Target, an anti-anti-sigma regulatory factor from Legionellaceae: MSISVKYFDNNILIKISGAFNTVTSLHAQPIFNELTEHIDRNIIIDLSKATRIDTSGIGALVFLFKRLRMAGYALELIGLHGQPLRKLKSLGLNQTMLIHPIV

Starting binder, a nanobody (VHH): QVQLQESGGGLVQAGGSLRLSCAASGTTFSSYGFGWYRQAPGKERELVAGILISSYAFYADSVKSRFTISRDNAKNTVYLQMNSLKPEDTAVYYCAAINRGYTEYQYWGQGTQVTVSS

This is the structural model for those sequences.
């Protein structure tokens, strides 16, 4: 799993590659904590190269979403497909998060 | 309900440019994300570019740096600026719209033909 962060004027782009599970969530947590300390723009997560997400990964996304929403900003997901898309849909999270499909 | 109408297609020489427009009618243009798709004869429909509600834009690798998607909320219109056109860009181009809570595009335009001659 790799996480990269790129800053834009109005958005922050986070790219996640590989499996987003318990182990990899521990690597993501310092990054998400730092981003939520000074929320000043929307965050976009690119999951186009994410292969799997489990409950820990979902929890990390929900944490980020709630902190952004409380600050008046949005979390948008792009490139969602395969198992991560099915997992998010099965939990009803597509009803609350902004999702743009690849296709 | 959103209704989408594409325009701006036509015949153009390789290396030329075209600007496609997608006029959206409905009640809440600003709450929708949009995409441009294309379908060449005998091929599957494919994503060309998308633009989020936040106006963040993303592109297929085959058109990156040549095409630009944009939106004008005052005119309820999405644009696709296509530069450095190639014969392989020849296709019917479709505009599509999606709102939060959906994982597939909900509304589709009728399409506009783009033909790039060598």
């Amino acid at each position: 799993m790799s996480i990269s962060v790129k800053y834009f004027d109005n958005n922050i782009l986070i790219k996640i590659s590989g499996a987003f599970n318990t182990v990899t969530s521990l690597h993501a947590q310092p990054i998400f904590n730092e981003l939520t300390e000074h929320i000043d723009r929307n965050i976009i997560i690119d999951l186009s190269k994410a292969t799997r997400i489990d409950t820990s990964g979902i929890g990390a996304l929900v944490f980020l979403f709630k902190r952004l929403r409380m600050a008046g900003y949005a979390l948008e997901l792009i490139g969602l497909h395969g198992q991560p898309l099915r997992k998010l849909k099965s939990l009803g999270l597509n009803q609350t998060m902004l999702i743009h499909p690849i296709v | 309900q959103v209704q989408l109408q594409e325009s701006g297609g036509g015949l153009v020489q390789a290396g030329g440019s075209l600007r496609l427009s997608c006029a959206a009618s409905g009640t809440t243009f600003s709450s929708y994300g949009f995409g441009w798709y294309r379908q060449a004869p005998g091929k599957e429909r494919e994503l060309v570019a998308g633009i989020l509600i936040s106006s963040y834009a993303f592109y297929a690798d085959s058109v990156k740096s040549r095409f630009t998607i944009s939106r004008d909320n005052a005119k309820n219109t999405v644009y696709l600026q296509m530069n450095s056109l190639k014969p392989e860009d020849t296709a019917v181009y479709y505009c599509a719209a999606i709102n939060r809570g959906y994982t597939e595009y909900q509304y589709w335009g009728q399409g506009t033909q783009v033909t790039v001659s060598s």

The site spans strand residues of the target, including Leu13, Ile44, Glu76, Ile78, Leu98 and His100, along with Leu85, Lys89 and Asn94 in helices and Pro101 in a loop. The nanobody's CDR2 lies against the strands, while CDR3 reaches the helical residues and the target's Leu98 and Pro101. Numbering is sequential along each chain and follows no antibody scheme.

All structures here, and all verdicts on whether a mutation helps, harms or leaves binding alone, are computed rather than measured. Each mutant is made from the best design so far, called the incumbent, and compared with it.

## Mutant 1: L52Y

Leu52 in CDR2 rests against the target's Ile44, Glu76, Ile78 and His100. What happens when it becomes tyrosine?

Prediction: The modelled interaction gets weaker, and the starting design stays. No reliable pose emerges, so new contacts are unknown, but the aromatic ring may be too large for this space.

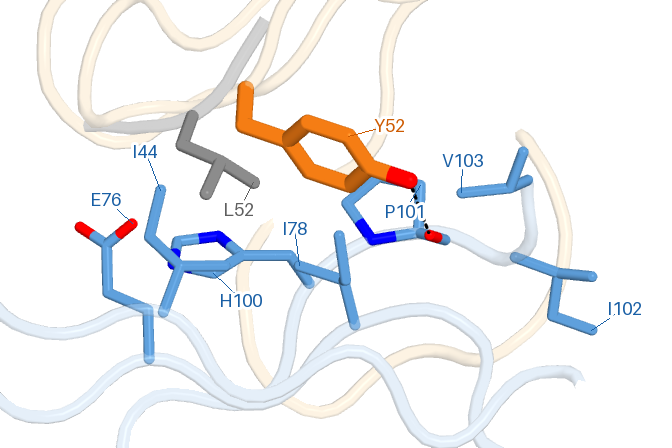
L52Y, with the old side chain in gray, the new one in orange and target residues, including Ile44, Glu76, Ile78 and His100, in blue. Dashes in these pictures mark polar contacts in a single prediction; a bond that most other predictions lack is treated as absent in the text.

## Mutant 2: S54W

Ser54 in CDR2 forms a hydrogen bond with the target's Glu76. How does tryptophan fare in its place?

Prediction: This mutant scores below the incumbent and is dropped. Its placement on the target is uncertain. Tryptophan removes the bonding hydroxyl and adds considerable bulk, and either change could be responsible.

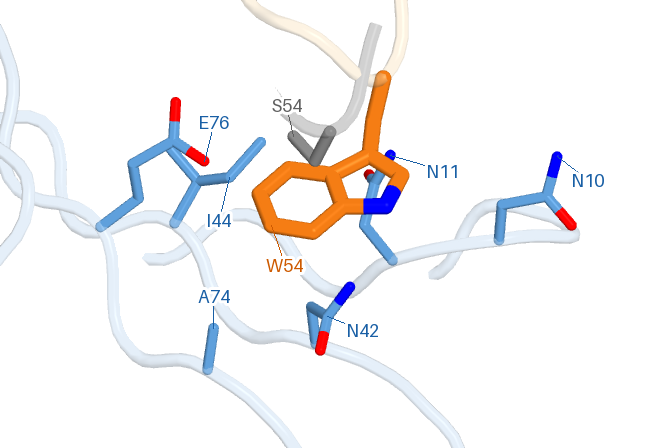
S54W beside the target's Asn11, Asn42 and Glu76.

## Mutant 3: L52T

What if the binder's Leu52, in contact with the target's Ile44, Glu76, Ile78 and His100, is shortened to threonine?

Prediction: The mutant is predicted to bind far more tightly, and L52T is carried forward. Of those partners Thr52 keeps only His100, while the binder's Tyr56 gains contact with the target's Ile78. A smaller residue may let CDR2 settle better against the strands, which would also fit the result with tyrosine.

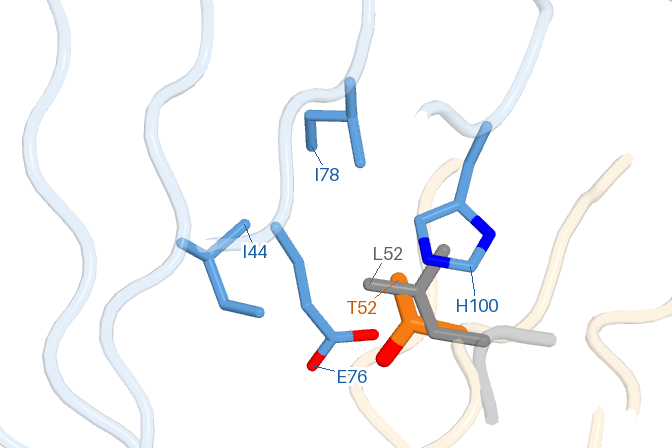
L52T among the target's Ile44, Glu76, Ile78 and His100.

## Mutant 4: I53F

Ile53 in CDR2 touches the target's Leu98, and its backbone hydrogen-bonds to Glu76. What does phenylalanine do here?

Prediction: The mutation is predicted to be neutral and is not kept. Phe53 touches the target's Leu98 and His100 but lacks the Glu76 bond. The binder's Ile51 and Tyr56 gain contacts, while its Ser54 lets go of the target's Asn11 and Asn42, so gains and losses may cancel.

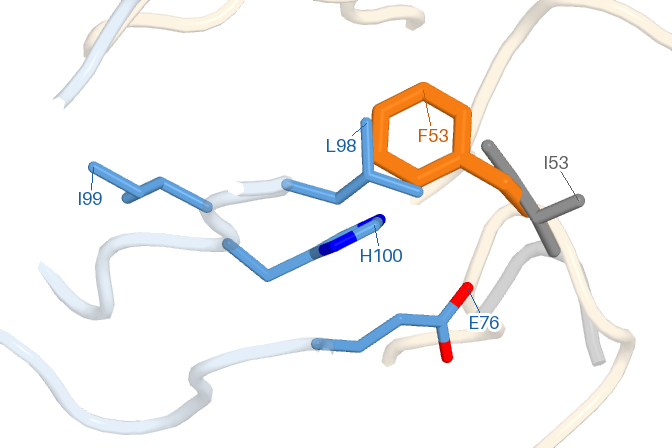
I53F with the target's Glu76, Leu98, Ile99 and His100.

## Mutant 5: E104Y

Glu104 in CDR3 only grazes the target's Pro101. Does exchanging its charge for a tyrosine ring matter?

Prediction: The modelled interaction is about the same, and the incumbent stays. Tyr104 is just as peripheral, probably leaving its chemistry little influence. Elsewhere, the binder's Ser54 loses contact with the target's Asn42.

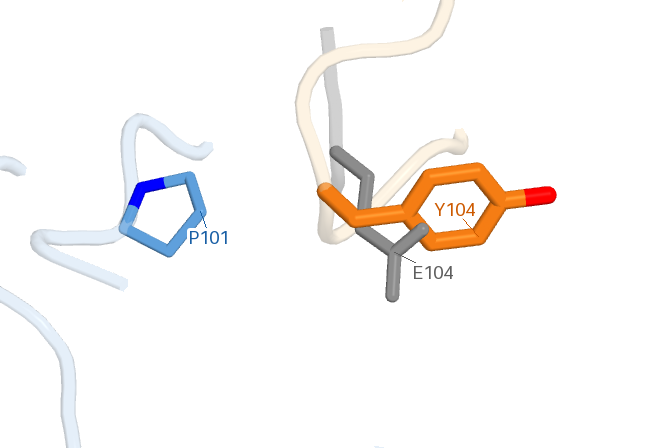
E104Y near the target's Pro101.

## Mutant 6: Y56L and Y105T

Tyr56 in CDR2 covers the target's Phe8, Leu13, Ile44 and Ile78, and Tyr105 in CDR3 leans on its Pro101. What follows when they become leucine and threonine, respectively?

Prediction: The pair is predicted to be strongly deleterious and is discarded. The complex cannot be modelled with confidence. Removing both rings plausibly costs hydrophobic packing, though this mutant cannot apportion the loss between them.

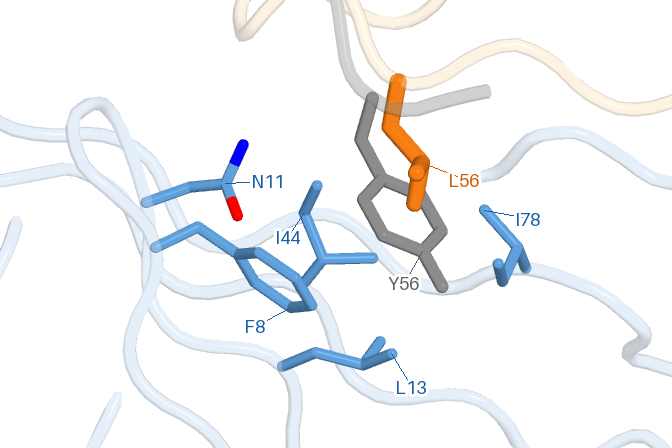
Y56L with the target's Phe8, Leu13, Ile44 and Ile78.

## Mutant 7: Y56V

Suppose only the binder's Tyr56 changes, this time to valine. How does that suit the target's Phe8, Leu13, Ile44 and Ile78, which the tyrosine covers?

Prediction: The mutant is predicted to bind more weakly, so Tyr56 stays. Valine reaches only Ile44 in that patch. The binder's Ile53 also loses its bond to the target's Glu76, and Ser54 its contacts with the target's Asn11 and Asn42. The ring appears both to span the patch and to steady the loop.

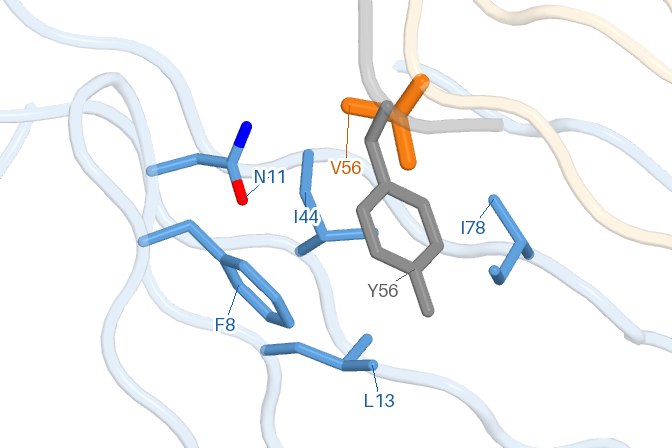
Y56V facing the target's Phe8, Leu13, Ile44 and Ile78.

## Mutant 8: G33N and I98Y

Gly33 in CDR1 brushes the target's His100, and Ile98 in CDR3 sits against its Pro101. What is the effect of asparagine at the first position and tyrosine at the second?

Prediction: This mutant scores far below the incumbent, and neither mutation is kept. There is no trustworthy pose to inspect. Both residues grow, so crowding is possible, but neither can be singled out.

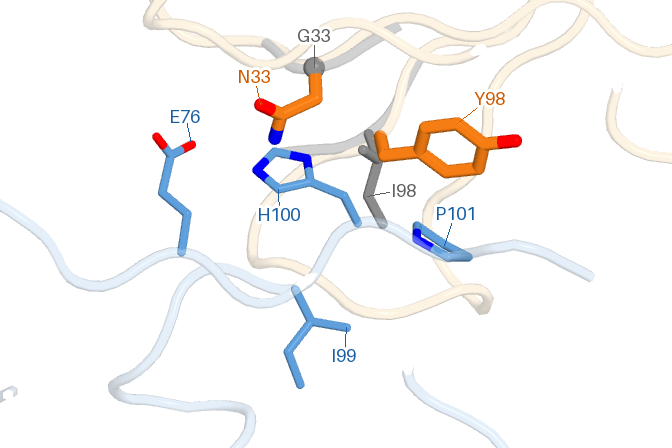
I98Y and G33N, laid onto the earlier design's pose, with the target's Glu76, Ile99, His100 and Pro101.

## Mutant 9: G101V

The backbone of Gly101 in CDR3 hydrogen-bonds to the target's Asn94. What does a valine side chain change?

Prediction: The modelled interaction gets weaker, and glycine stays. Val101 loses the bond and only skims the target's Asn94 and Gln95, although the binder's Thr52 gains contact with the target's Glu76. Glycine probably allows a close approach or backbone shape that branched valine resists.

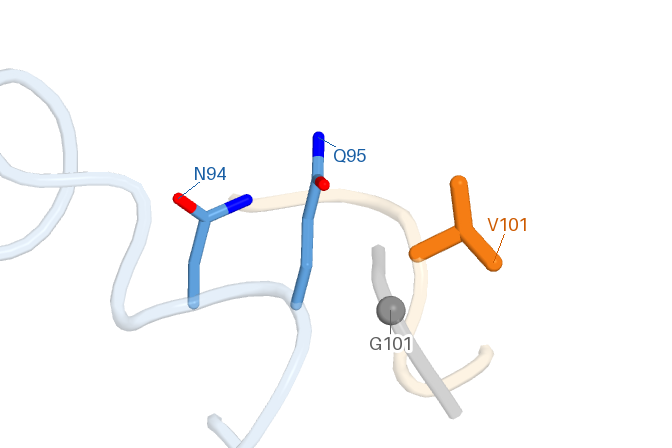
G101V next to the target's Asn94 and Gln95.

## Mutant 10: T103Y and E104V

In CDR3, Thr103 nestles against the target's Leu85, Lys89 and Asn94, while Glu104 hardly reaches its Pro101. How do tyrosine and valine, respectively, perform?

Prediction: Together they are predicted to be deleterious, and the incumbent stands. Tyr103 retains the target's Lys89 and Asn94 but loses Leu85. Val104 stays marginal, and the binder's Tyr56 picks up the target's Asn11. The lost Leu85 contact is a plausible cause, though the mutations are not separated.

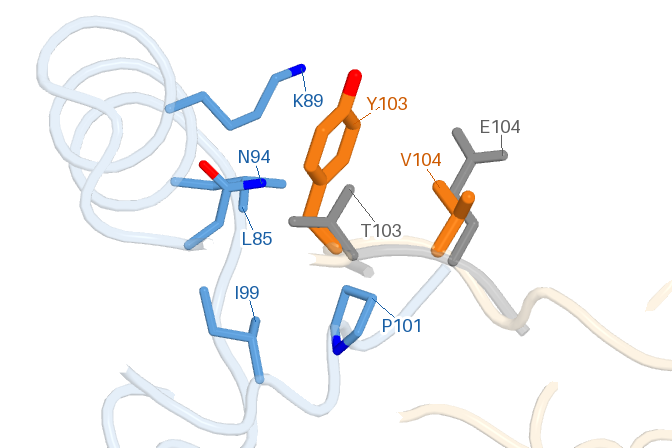
T103Y and E104V with the target's Leu85, Lys89, Asn94 and Pro101.

## Mutant 11: T52E

The binder's Thr52 lies against the target's His100. What comes of putting glutamate there?

Prediction: The mutant is predicted to bind far more weakly, so Thr52 remains. With no dependable pose, the reason is conjecture: glutamate is longer and would bring a negative charge close to the target's Glu76.

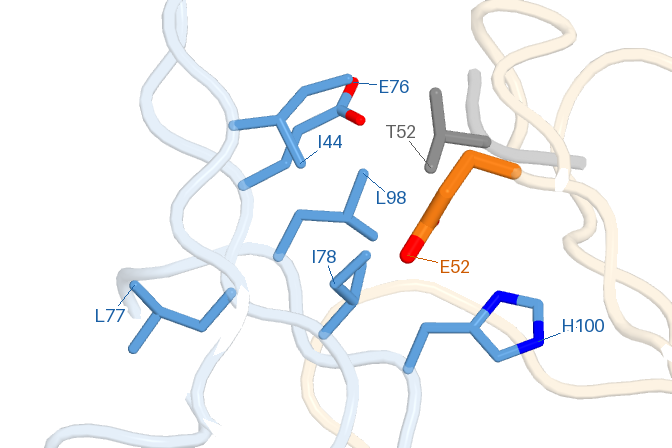
T52E amid the target's Ile44, Glu76, Ile78 and His100.

## Mutant 12: F58Y and N99S

Phe58 in CDR2 contacts the target's Ile78 and His100, while Asn99 in CDR3 has no lasting partner on the target. What happens when they become tyrosine and serine?

Prediction: The modelled interaction gets stronger, and both mutations enter the incumbent. In this model Tyr58 touches only the target's Ile78, and Ser99 makes no steady contact. The contacts do not explain the gain, and neither mutation can take the credit alone.

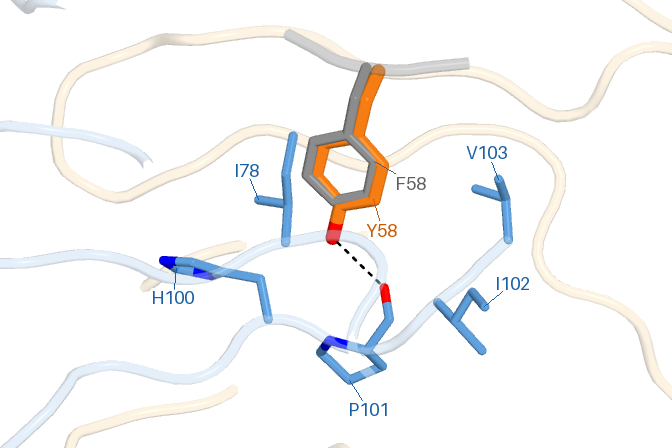
F58Y with the target's Ile78, His100, Pro101 and Val103.

## Mutant 13: G33A

Gly33 in CDR1 makes only glancing contact with the target's His100. What does adding a methyl group do?

Prediction: The mutant scores below the incumbent and is set aside. Ala33 now rests on the target's His100, the binder's Tyr37 hydrogen-bonds to the backbone of the target's Ile102, and Thr52 in CDR2 meets the target's Glu76. These added contacts do not account for the loss; perhaps even a methyl disturbs the fit.

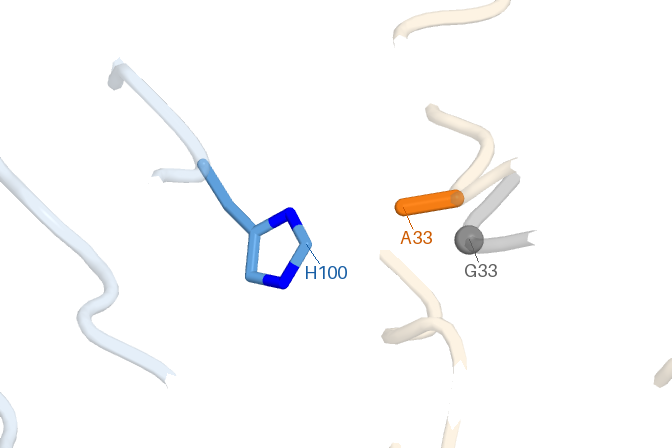
G33A beside the target's His100.

## Mutant 14: Q106N

Gln106 in CDR3 has no persistent contact with the target. Does shortening it to asparagine make a difference?

Prediction: The mutation is predicted to be beneficial, and this mutant becomes the incumbent. Asn106 has no steady target contact either, so the contacts offer no explanation. An indirect effect on loop shape is possible.

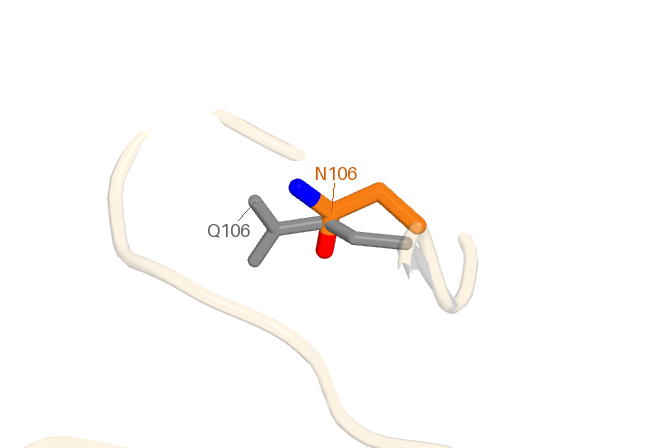
Q106N, with no target residue close enough to be drawn.

## Mutant 15: Y59F and G101P

Tyr59 in CDR2 just reaches the target's Val103, and Gly101 in CDR3 makes backbone hydrogen bonds with its Asn94. How does the binder respond to phenylalanine and proline at these positions?

Prediction: The modelled interaction gets much weaker, and the pair is dropped. Phe59 stays peripheral. The new proline loses the bonds to the target's Asn94, and the binder's Thr103 parts from the target's Leu85. Proline has a constrained backbone with no amide hydrogen, making it the likelier cause, though it is not tested alone.

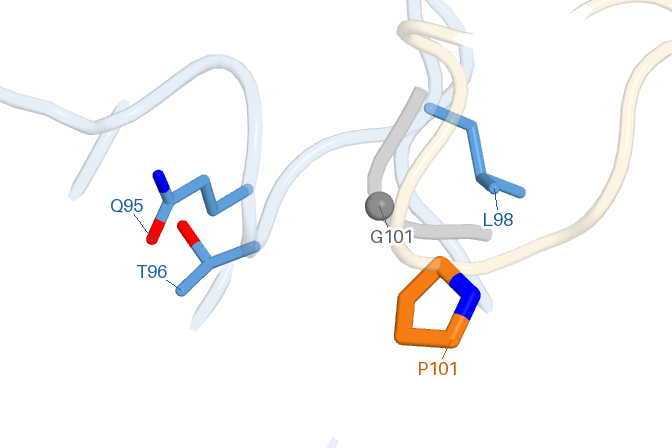
G101P, with the old binder laid onto the new pose, near the target's Gln95, Thr96 and Leu98.

## Mutant 16: T103A

In the incumbent, the binder's Thr103 touches the target's Leu85, Lys89, Asn94 and Ile99. What results from trimming it to alanine?

Prediction: This mutant is predicted to bind much more weakly and is not kept. Ala103 loses the target's Leu85 and Ile99. Among other shifts, the binder's framework Leu47 leaves the target's Pro101 and Val103, while new hydrogen bonds form to the target's Glu76 and Gln95. Alanine is probably too small to fill the space threonine occupies.

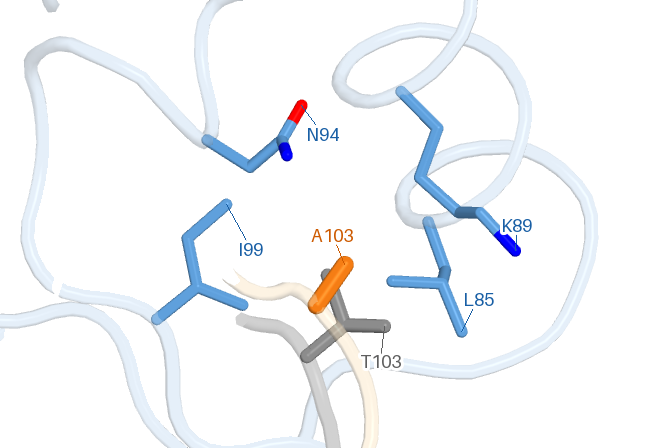
T103A with the target's Leu85, Lys89, Asn94 and Ile99.

## Mutant 17: T103E

What if the same Thr103, set among the target's Leu85, Lys89, Asn94 and Ile99, becomes glutamate?

Prediction: The mutation is predicted to be strongly deleterious, and threonine stays. Glu103 forms a salt bridge with the target's Lys89 but gives up the other partners, and the binder's Leu47 loses the target's Pro101. A charge pair apparently cannot replace compact packing against the hydrophobic residues here.

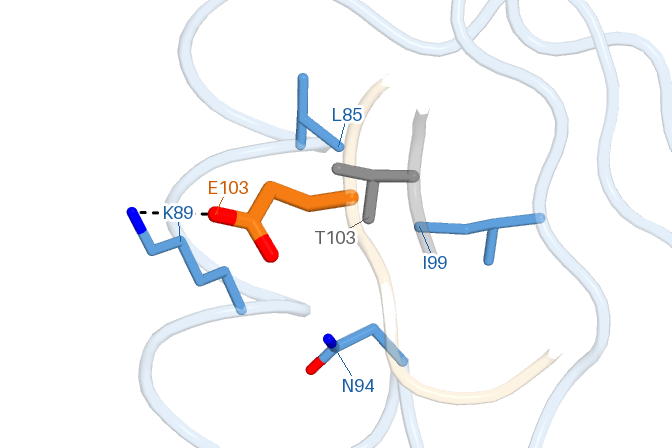
T103E among the target's Leu85, Lys89, Asn94 and Ile99.

## The final design

The best design overall is mutant 14, which carries L52T, F58Y, N99S and Q106N. It is predicted to bind far more tightly than the starting nanobody, and its interface is modelled with confidence.

Final sequence: QVQLQESGGGLVQAGGSLRLSCAASGTTFSSYGFGWYRQAPGKERELVAGITISSYAYYADSVKSRFTISRDNAKNTVYLQMNSLKPEDTAVYYCAAISRGYTEYNYWGQGTQVTVSS

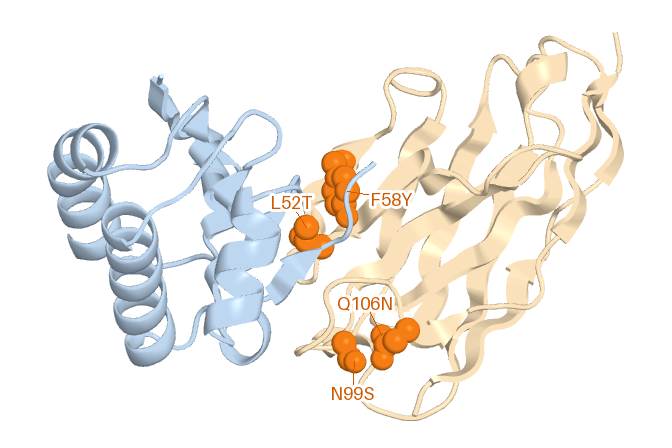
The whole final complex, with the target in pale blue, the binder in pale orange and the side chains that differ from the start as orange spheres.

## What this target wants

In CDR2, the predictions favor a small, uncharged residue at position 52, with threonine the best of those tried. They also favor a compact hydrogen-bonding serine at 54, facing the target's Asn11 and Glu76, and a broad aromatic at 56 over its Phe8, Leu13, Ile44 and Ile78. In the final model, the binder's Tyr58 touches the target's Ile78, His100 and Val103 and hydrogen-bonds to the Pro101 backbone, although its predicted benefit is seen only together with N99S.

In CDR3, they favor glycine at 101 for backbone bonding to the target's Asn94, and threonine at 103, where every replacement tried loses the target's Leu85. The binder's Ile98 and Tyr105 supply hydrophobic packing against the target's Pro101, but each is changed only in a double mutant. Asn106 is favored for reasons the contacts do not reveal.

The predictions argue against bulk at binder positions 52 and 54, side chains at 33 and 101, a small aliphatic residue at 56, and glutamate at 52 or 103, even where it gains a salt bridge.